# Changing an antibody Fv against a Prevotella helix-turn-helix protein

The target is a helix-turn-helix domain-containing protein from Prevotella.

Target sequence, possibly a single domain: MEKTAESKCKMVVRLYKEQKHTIKEIAEIAGVPSVQTVYAILDEYKVPRLRKRNVARSVSISIDTELDAMIAKAKPKNLSKWLCEMAKRGARN

Starting Fv, numbered sequentially along each chain: VH: EVQLEESGGGLVTPGGSLRLSCAASGYTISSYASSWVRQTPEKRLEWVAFILSSGGSKSYPDTVKGRFTISRDDAKNTLYLQMSSLQSEDTAMYYCTRYVDFFAIYWGRGTTLTVSS VL: QAVVTQESALTTSPGETVTLTCRSSTGADIDNYFVNWVQEKPDHLFTGLIGADNDRLAGVPVRFSGSLIGGKAALTITGAQTEDEAIYFCALQYGLHTVFGGGTKLTVL

Predicted complex (target, then binder):
Amino acid sequence: MEKTAESKCKMVVRLYKEQKHTIKEIAEIAGVPSVQTVYAILDEYKVPRLRKRNVARSVSISIDTELDAMIAKAKPKNLSKWLCEMAKRGARN
Amino acid sequence: EVQLEESGGGLVTPGGSLRLSCAASGYTISSYASSWVRQTPEKRLEWVAFILSSGGSKSYPDTVKGRFTISRDDAKNTLYLQMSSLQSEDTAMYYCTRYVDFFAIYWGRGTTLTVSS
Amino acid sequence: QAVVTQESALTTSPGETVTLTCRSSTGADIDNYFVNWVQEKPDHLFTGLIGADNDRLAGVPVRFSGSLIGGKAALTITGAQTEDEAIYFCALQYGLHTVFGGGTKLTVL
Repeated sequence: MEKTAESKCKMVVRLYKEQKHTIKEIAEIAGVPSVQTVYAILDEYKVPRLRKRNVARSVSISIDTELDAMIAKAKPKNLSKWLCEMAKRGARN
Repeated sequence: EVQLEESGGGLVTPGGSLRLSCAASGYTISSYASSWVRQTPEKRLEWVAFILSSGGSKSYPDTVKGRFTISRDDAKNTLYLQMSSLQSEDTAMYYCTRYVDFFAIYWGRGTTLTVSS
Repeated sequence: QAVVTQESALTTSPGETVTLTCRSSTGADIDNYFVNWVQEKPDHLFTGLIGADNDRLAGVPVRFSGSLIGGKAALTITGAQTEDEAIYFCALQYGLHTVFGGGTKLTVL
């Protein structure tokens, strides 16, 4: 098995732990050929698969027409995050 | 043959806005990461904007964050840099670049921005 | 903010081997970064020479080579030619961020 340069491996591990990029993006940034190479590097460096932080569980909900209109206007890039923030603001008041 | 051609530079007063364009030919702009780099009158190179091949992830240094926006029109094969709240320190020659494996392989000829009263 | 240091100027002669260096002011291992080398000729003509893993770009003469030695990046020109007179920048890349060195003016006499 061809060895990936140590600098690329370090970049993969650091980017993964930062959790700001998808695995495909990490491959592009680190200059490795595939997503499979990214995962192979993580395994070699004993980096466990990380879940998104602060996610306890996933649920499905029905959205009423008023909220759906609000979502359409706000156009959030991450709907789950946006909803969690709005709900927390509301519950704290 | 890969070519990058910047345009849209000029003279702007402080606080003004300007959009630079970079027409790419010989390749599909959405297949590669791209950036804008400037060379100041003091001959220093500074990266000012970056966009991944997907168009989803963008990055800026703190000196321009909030004032500059990199974007792309894939149908026109063109990269843009929208600049606002321009300051004299933004005076420079601006270059677009194409990356492969996070290496800036190709540079355009540059376009000049002068911010002056 | 990291500072990237290069020699300000070097002089060589045709046929000689010259090495330009690039290091980070933080003292961090240069292996933590991707290193690019770029040449600027007198009319603001920028050309990429060497990329990650010291890959030479297509069309770049084989006399140009990159290496990582002792926490520094190095650009070596083996058998320098008069047309190699230029300013050479290194760039350190981490994630979506790039920091350029101040450039080395190479004179070939």

All structures and outcomes here come from evaluating computer-built interfaces, so they are predictions, not measurements.

## Heavy G55S

Q: Heavy G55, in CDR-H2, has no steady contact with the target. How does G55S fare?

A: The mutant is favored by the calculation and becomes the incumbent. The serine packs and hydrogen-bonds against target E25, probably helping by giving that carboxylate a hydroxyl partner. Heavy S54 also engages target K24 and E28, while light D53 loses its salt bridge to target K8.

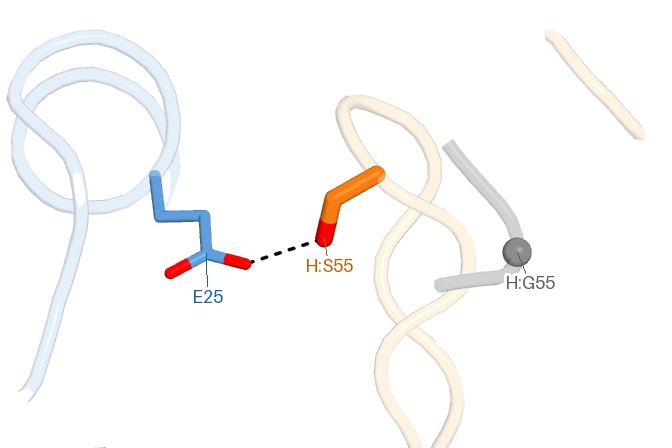
Heavy G55S beside target E25, with the old binder overlaid on the new pose, the old residue gray, the new orange and the target's residues blue. Throughout, dashed lines are the polar contacts of just the one model drawn; the text counts only contacts that most of the models share.

## Light Y94D

Q: Light Y94, in CDR-L3, lies against target M11, R14 and E18 and hydrogen-bonds to E18. What does Y94D do?

A: The calculation disfavors it. Aspartate forms a salt bridge with target R14, but the ring's contacts disappear and light N32 lets go of R14. The charge pair apparently cannot replace broad aromatic packing.

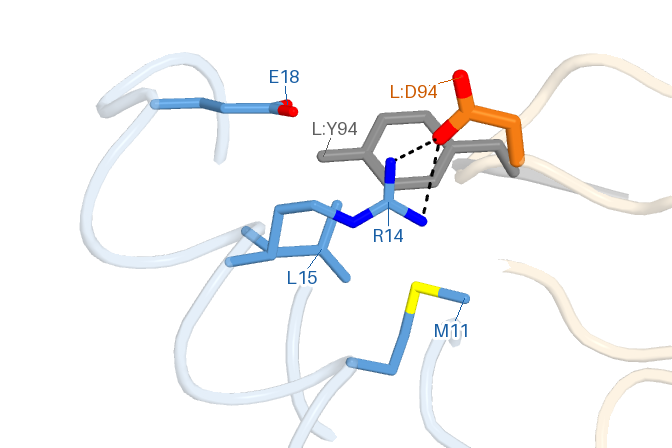
Light Y94D with target M11, R14, L15 and E18.

## Light G95A

Q: Light G95, in CDR-L3, only grazes target M11, L15 and I29. Does G95A matter?

A: The calculation is indifferent, so the incumbent stays. Alanine brushes the same residues and target H21, its methyl seemingly adding little packing.

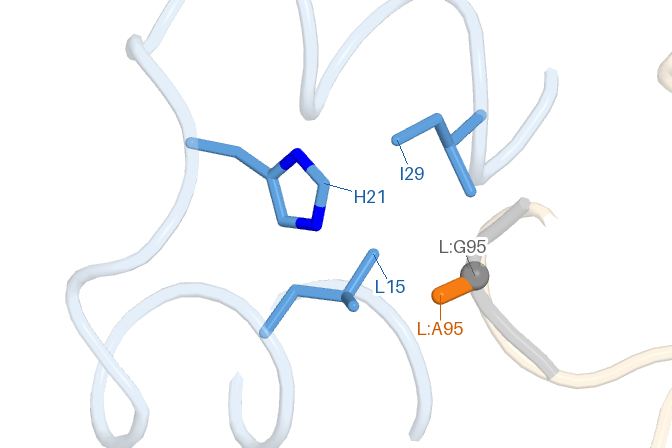
Light G95A with target L15, H21 and I29.

## Heavy S53N

Q: Heavy S53, in CDR-H2, hydrogen-bonds through its backbone to target E28. What follows from S53N?

A: This mutant is strongly disfavored by the calculation. It yields no reliable pose, so its contacts cannot explain the result. The larger side chain may disturb the loop beside E28.

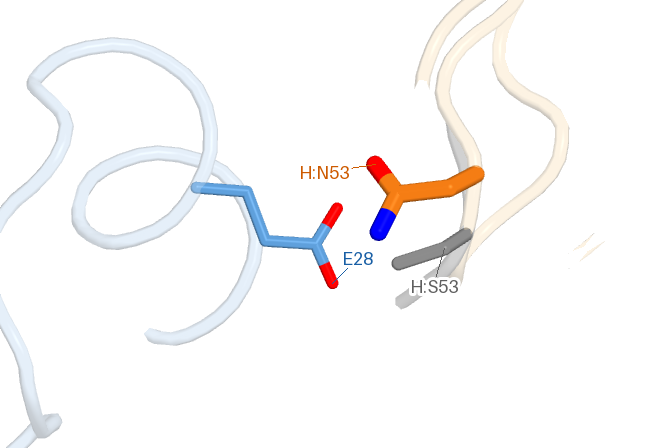
Heavy S53N with target E28.

## Heavy S53I

Q: What if the same serine, with its backbone bond to target E28, becomes a branched hydrophobic residue in S53I?

A: The calculation disfavors this too, though less severely. Again the pose is uncertain. With both a polar and a nonpolar replacement faring worse, limited room is a plausible cause.

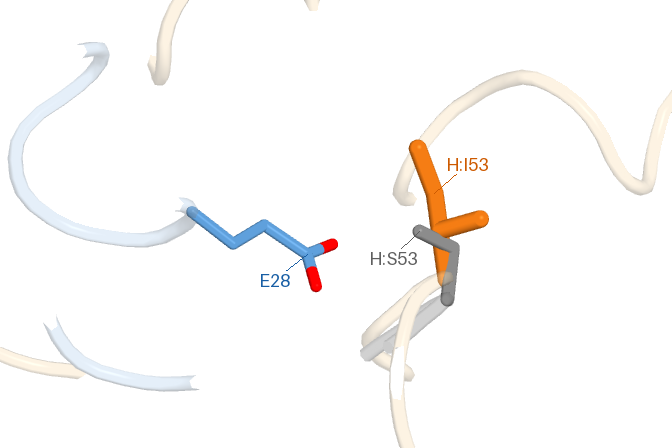
Heavy S53I with target E28.

## Heavy S57R

Q: Heavy S57, in CDR-H2, hydrogen-bonds to target E25. How does S57R compare?

A: Favored by the calculation, it takes over as the incumbent. Arginine packs against E25 and forms a salt bridge with it. A positive charge likely suits this acidic helix face better than a neutral hydroxyl does.

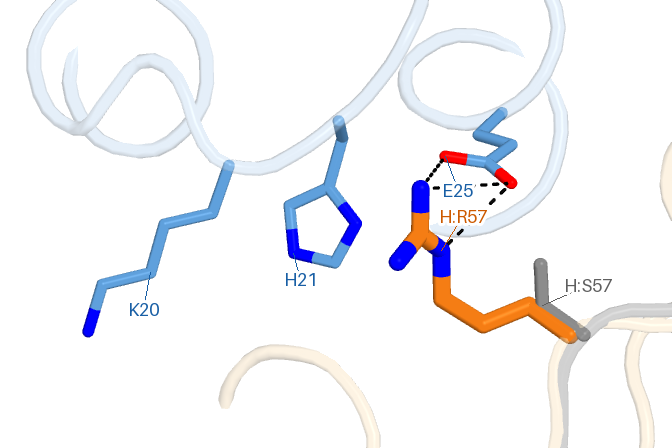
Heavy S57R with target K20, H21 and E25.

## Light D31G

Q: Light D31, in CDR-L1, makes only glancing contact with target R14. What is the effect of D31G?

A: The calculation has no real preference, and the change is dropped. Glycine skims target K10 and R14, suggesting that the aspartate contributes little here.

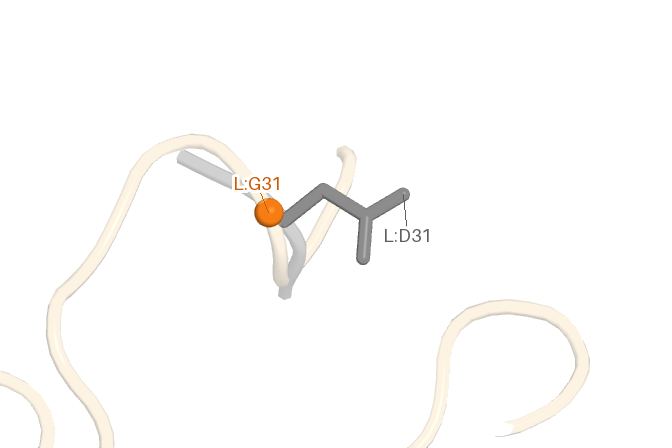
Light D31G, with no target residue near enough to be drawn.

## Light L96P

Q: Light L96, in CDR-L3, rests on target H21 and I29. How is L96P judged?

A: It is disfavored by the calculation. Proline keeps no steady target contact, probably because its short ring cannot reach as far as leucine and constrains the loop.

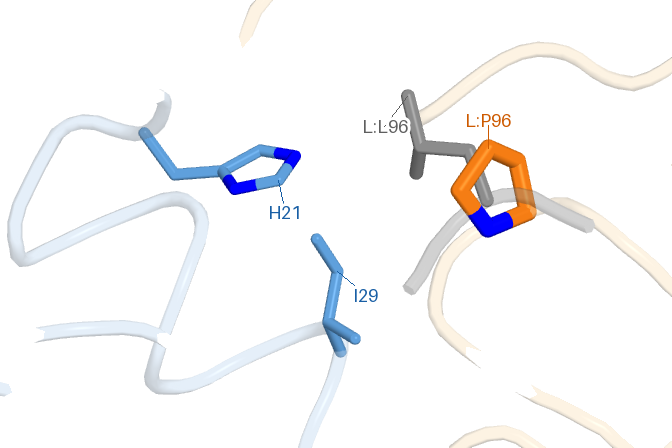
Light L96P with target H21 and I29.

## Heavy F102G

Q: Heavy F102, in CDR-H3, packs against target I29. What happens when F102G removes the ring?

A: The calculation favors the mutant, making it the incumbent. Glycine only brushes target E28, I29 and G31, so new contacts do not explain the gain. The bulky ring may fit poorly at the end of this target helix.

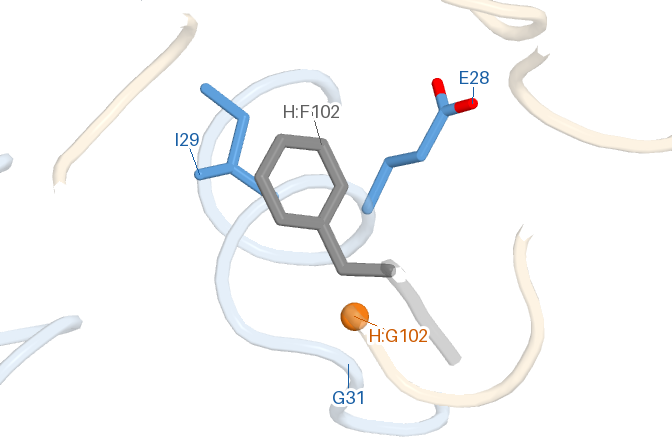
Heavy F102G with target E28, I29 and G31.

## Heavy Y32H

Q: Heavy Y32, in CDR-H1, is in faint contact with target E28. Does Y32H shift the prediction?

A: It comes out about level, leaving the incumbent in place. Histidine is just as distant a partner for E28, so the position seems peripheral.

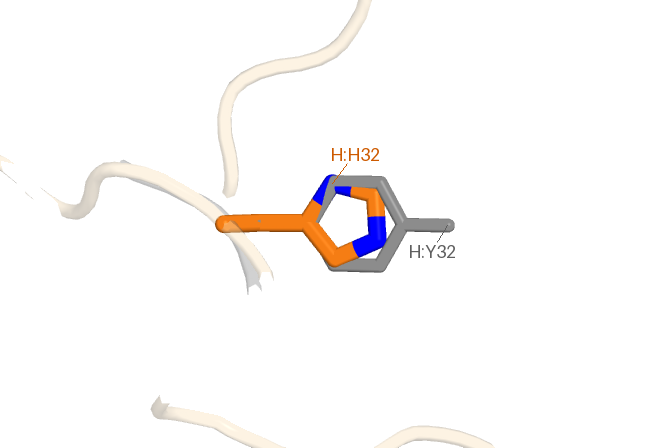
Heavy Y32H, with no target residue within drawing range.

## Heavy D101N + light F34V

Q: Heavy D101, in CDR-H3, grazes target K8 and G31. Light F34, in CDR-L1, covers target S7, K8, M11 and A30. How does D101N + F34V fare?

A: The pair is neither favored nor disfavored, and is not kept. Heavy N101 makes a backbone hydrogen bond to K8, while light V34 retains the packing except on A30. Nearby contacts shift, with light Q93 replacing light Y94 against target M11. Gains and losses may cancel, but the two effects cannot be separated.

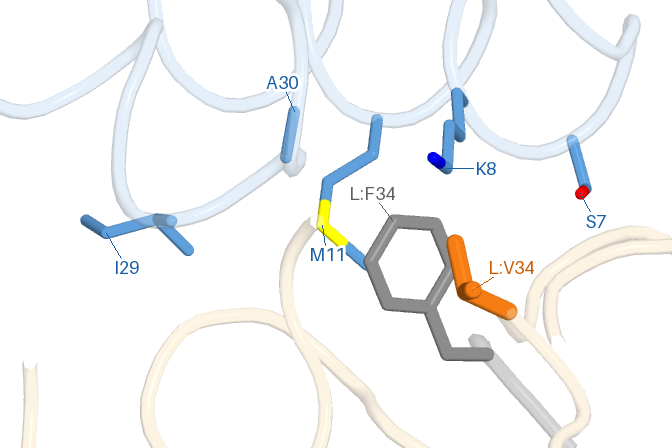
Light F34V with target S7, K8, M11, I29 and A30.

## Heavy D101G

Q: Heavy D101 still sits loosely by target K8 and G31. What does D101G do alone?

A: The calculation sees little difference, and aspartate stays. Glycine lightly touches target A30 and G31, which suggests that the acidic side chain is dispensable.

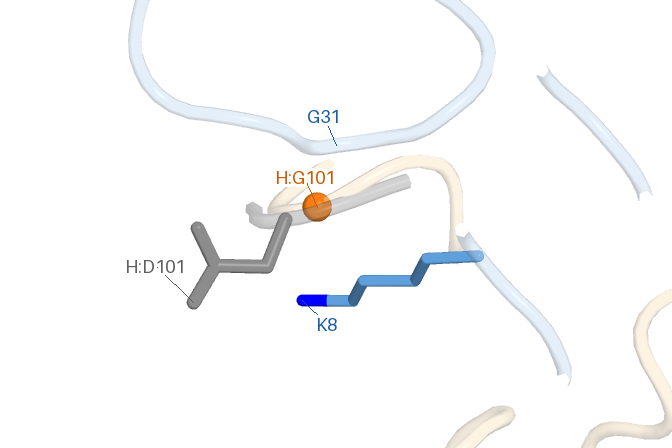
Heavy D101G with target K8 and G31.

## Heavy G102N

Q: The incumbent's heavy G102 skims target E28, I29 and G31. What comes of G102N?

A: The result is a near tie, so glycine remains. Asparagine packs on target A30 and G31 and hydrogen-bonds to the A30 backbone, but heavy A33 loses its backbone bond to target E28. These may offset each other, and the site evidently tolerates a modest polar side chain.

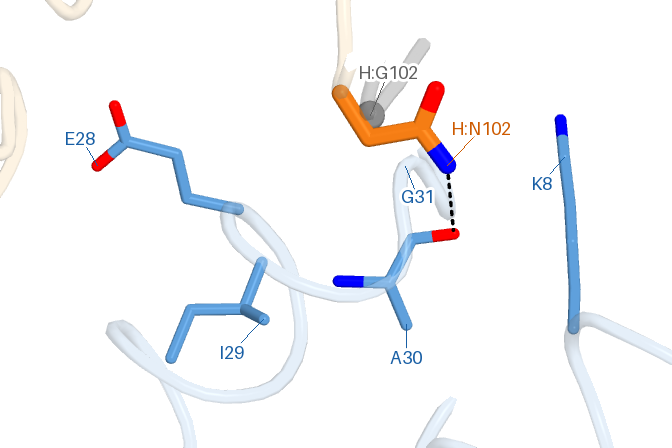
Heavy G102N with target K8, E28, I29, A30 and G31.

## Light D53T + light L96M

Q: Light D53, in CDR-L2, now lies against target A5, E6 and S7, hydrogen-bonding to the E6 and S7 backbone and the S7 side chain. Light L96 rests on target H21 and I29. What about D53T + L96M?

A: Together they are favored by the calculation, and both enter the incumbent. Threonine hardly reaches S7, but light A52 gains a backbone hydrogen bond to it. Methionine preserves the packing on H21 and I29. Removing a negative charge near target E6 could help, as could methionine's flexibility, but neither change is tested alone.

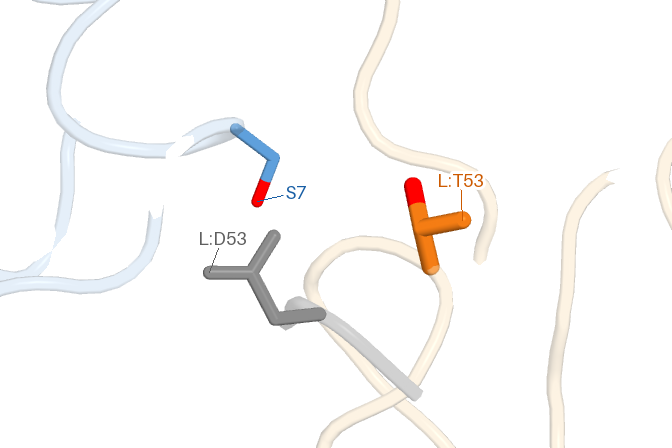
Light D53T beside target S7, with the old binder overlaid on the new pose.

## Heavy R57Y

Q: Heavy R57 forms a salt bridge with target E25 and hydrogen-bonds to target H21 and the K20 backbone. How does R57Y compare?

A: The calculation disfavors the swap. Tyrosine packs on H21 without those polar bonds, and light Y94 loses touch with target L15. As with serine here, the missing positive charge is the likely weakness.

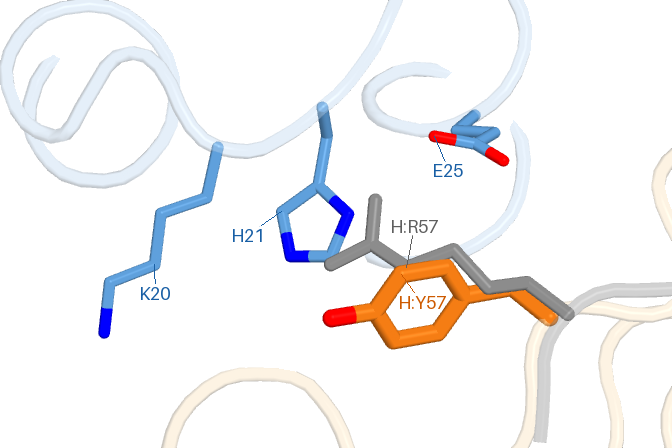
Heavy R57Y with target K20, H21 and E25.

## Heavy Y32H, revisited

Q: Heavy Y32 still only grazes target E28. What does Y32H do in the present incumbent?

A: Once more the calculation is indifferent, and tyrosine stays. Histidine also stays at the fringe of E28, consistent with a minor role for this position.

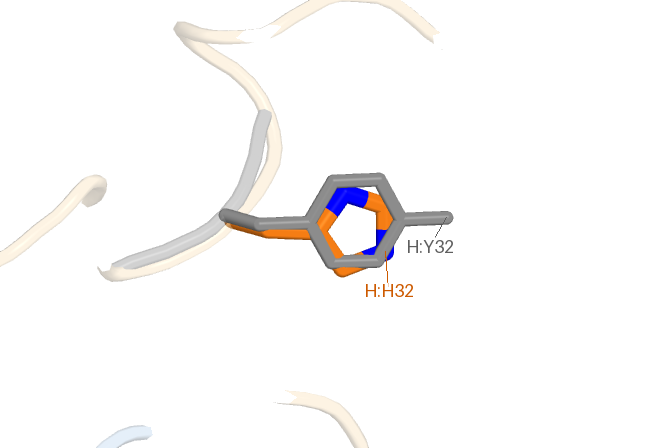
Heavy Y32H, with no target residue close enough to show.

## The resulting design

The best design overall carries heavy G55S + S57R + F102G and light D53T + L96M. The calculation strongly favors it over the start, with moderate confidence in the predicted interface.

Its sequence: VH: EVQLEESGGGLVTPGGSLRLSCAASGYTISSYASSWVRQTPEKRLEWVAFILSSSGRKSYPDTVKGRFTISRDDAKNTLYLQMSSLQSEDTAMYYCTRYVDGFAIYWGRGTTLTVSS VL: QAVVTQESALTTSPGETVTLTCRSSTGADIDNYFVNWVQEKPDHLFTGLIGATNDRLAGVPVRFSGSLIGGKAALTITGAQTEDEAIYFCALQYGMHTVFGGGTKLTVL

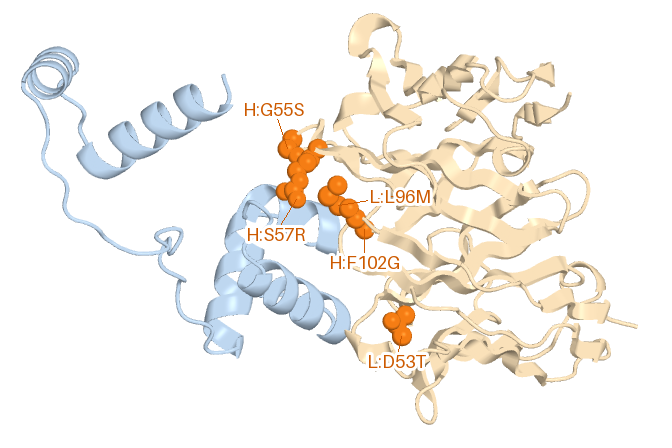
The whole final complex, with the target pale blue, the binder pale orange and side chains that differ from the start as orange spheres.

## What this target wants

The predictions favor a CDR-H2 that complements target E25 and E28: small hydroxyl side chains at heavy 53 and 55, and a long, positive arginine at heavy 57. Heavy L52 and S54 also sit on this helix, though neither is varied.

On the light chain, they favor tyrosine at 94, spanning target M11, R14, L15 and E18, and leucine or methionine at 96, against target H21 and I29. Threonine at light 53 is supported only alongside light M96. Heavy 102 does better with glycine or asparagine than with phenylalanine, while heavy 32 and 101 and light 31 and 95 tolerate the changes tried.

The predictions argue against enlarging heavy S53, removing the charge at heavy 57, trading light Y94 for aspartate or placing proline at light 96.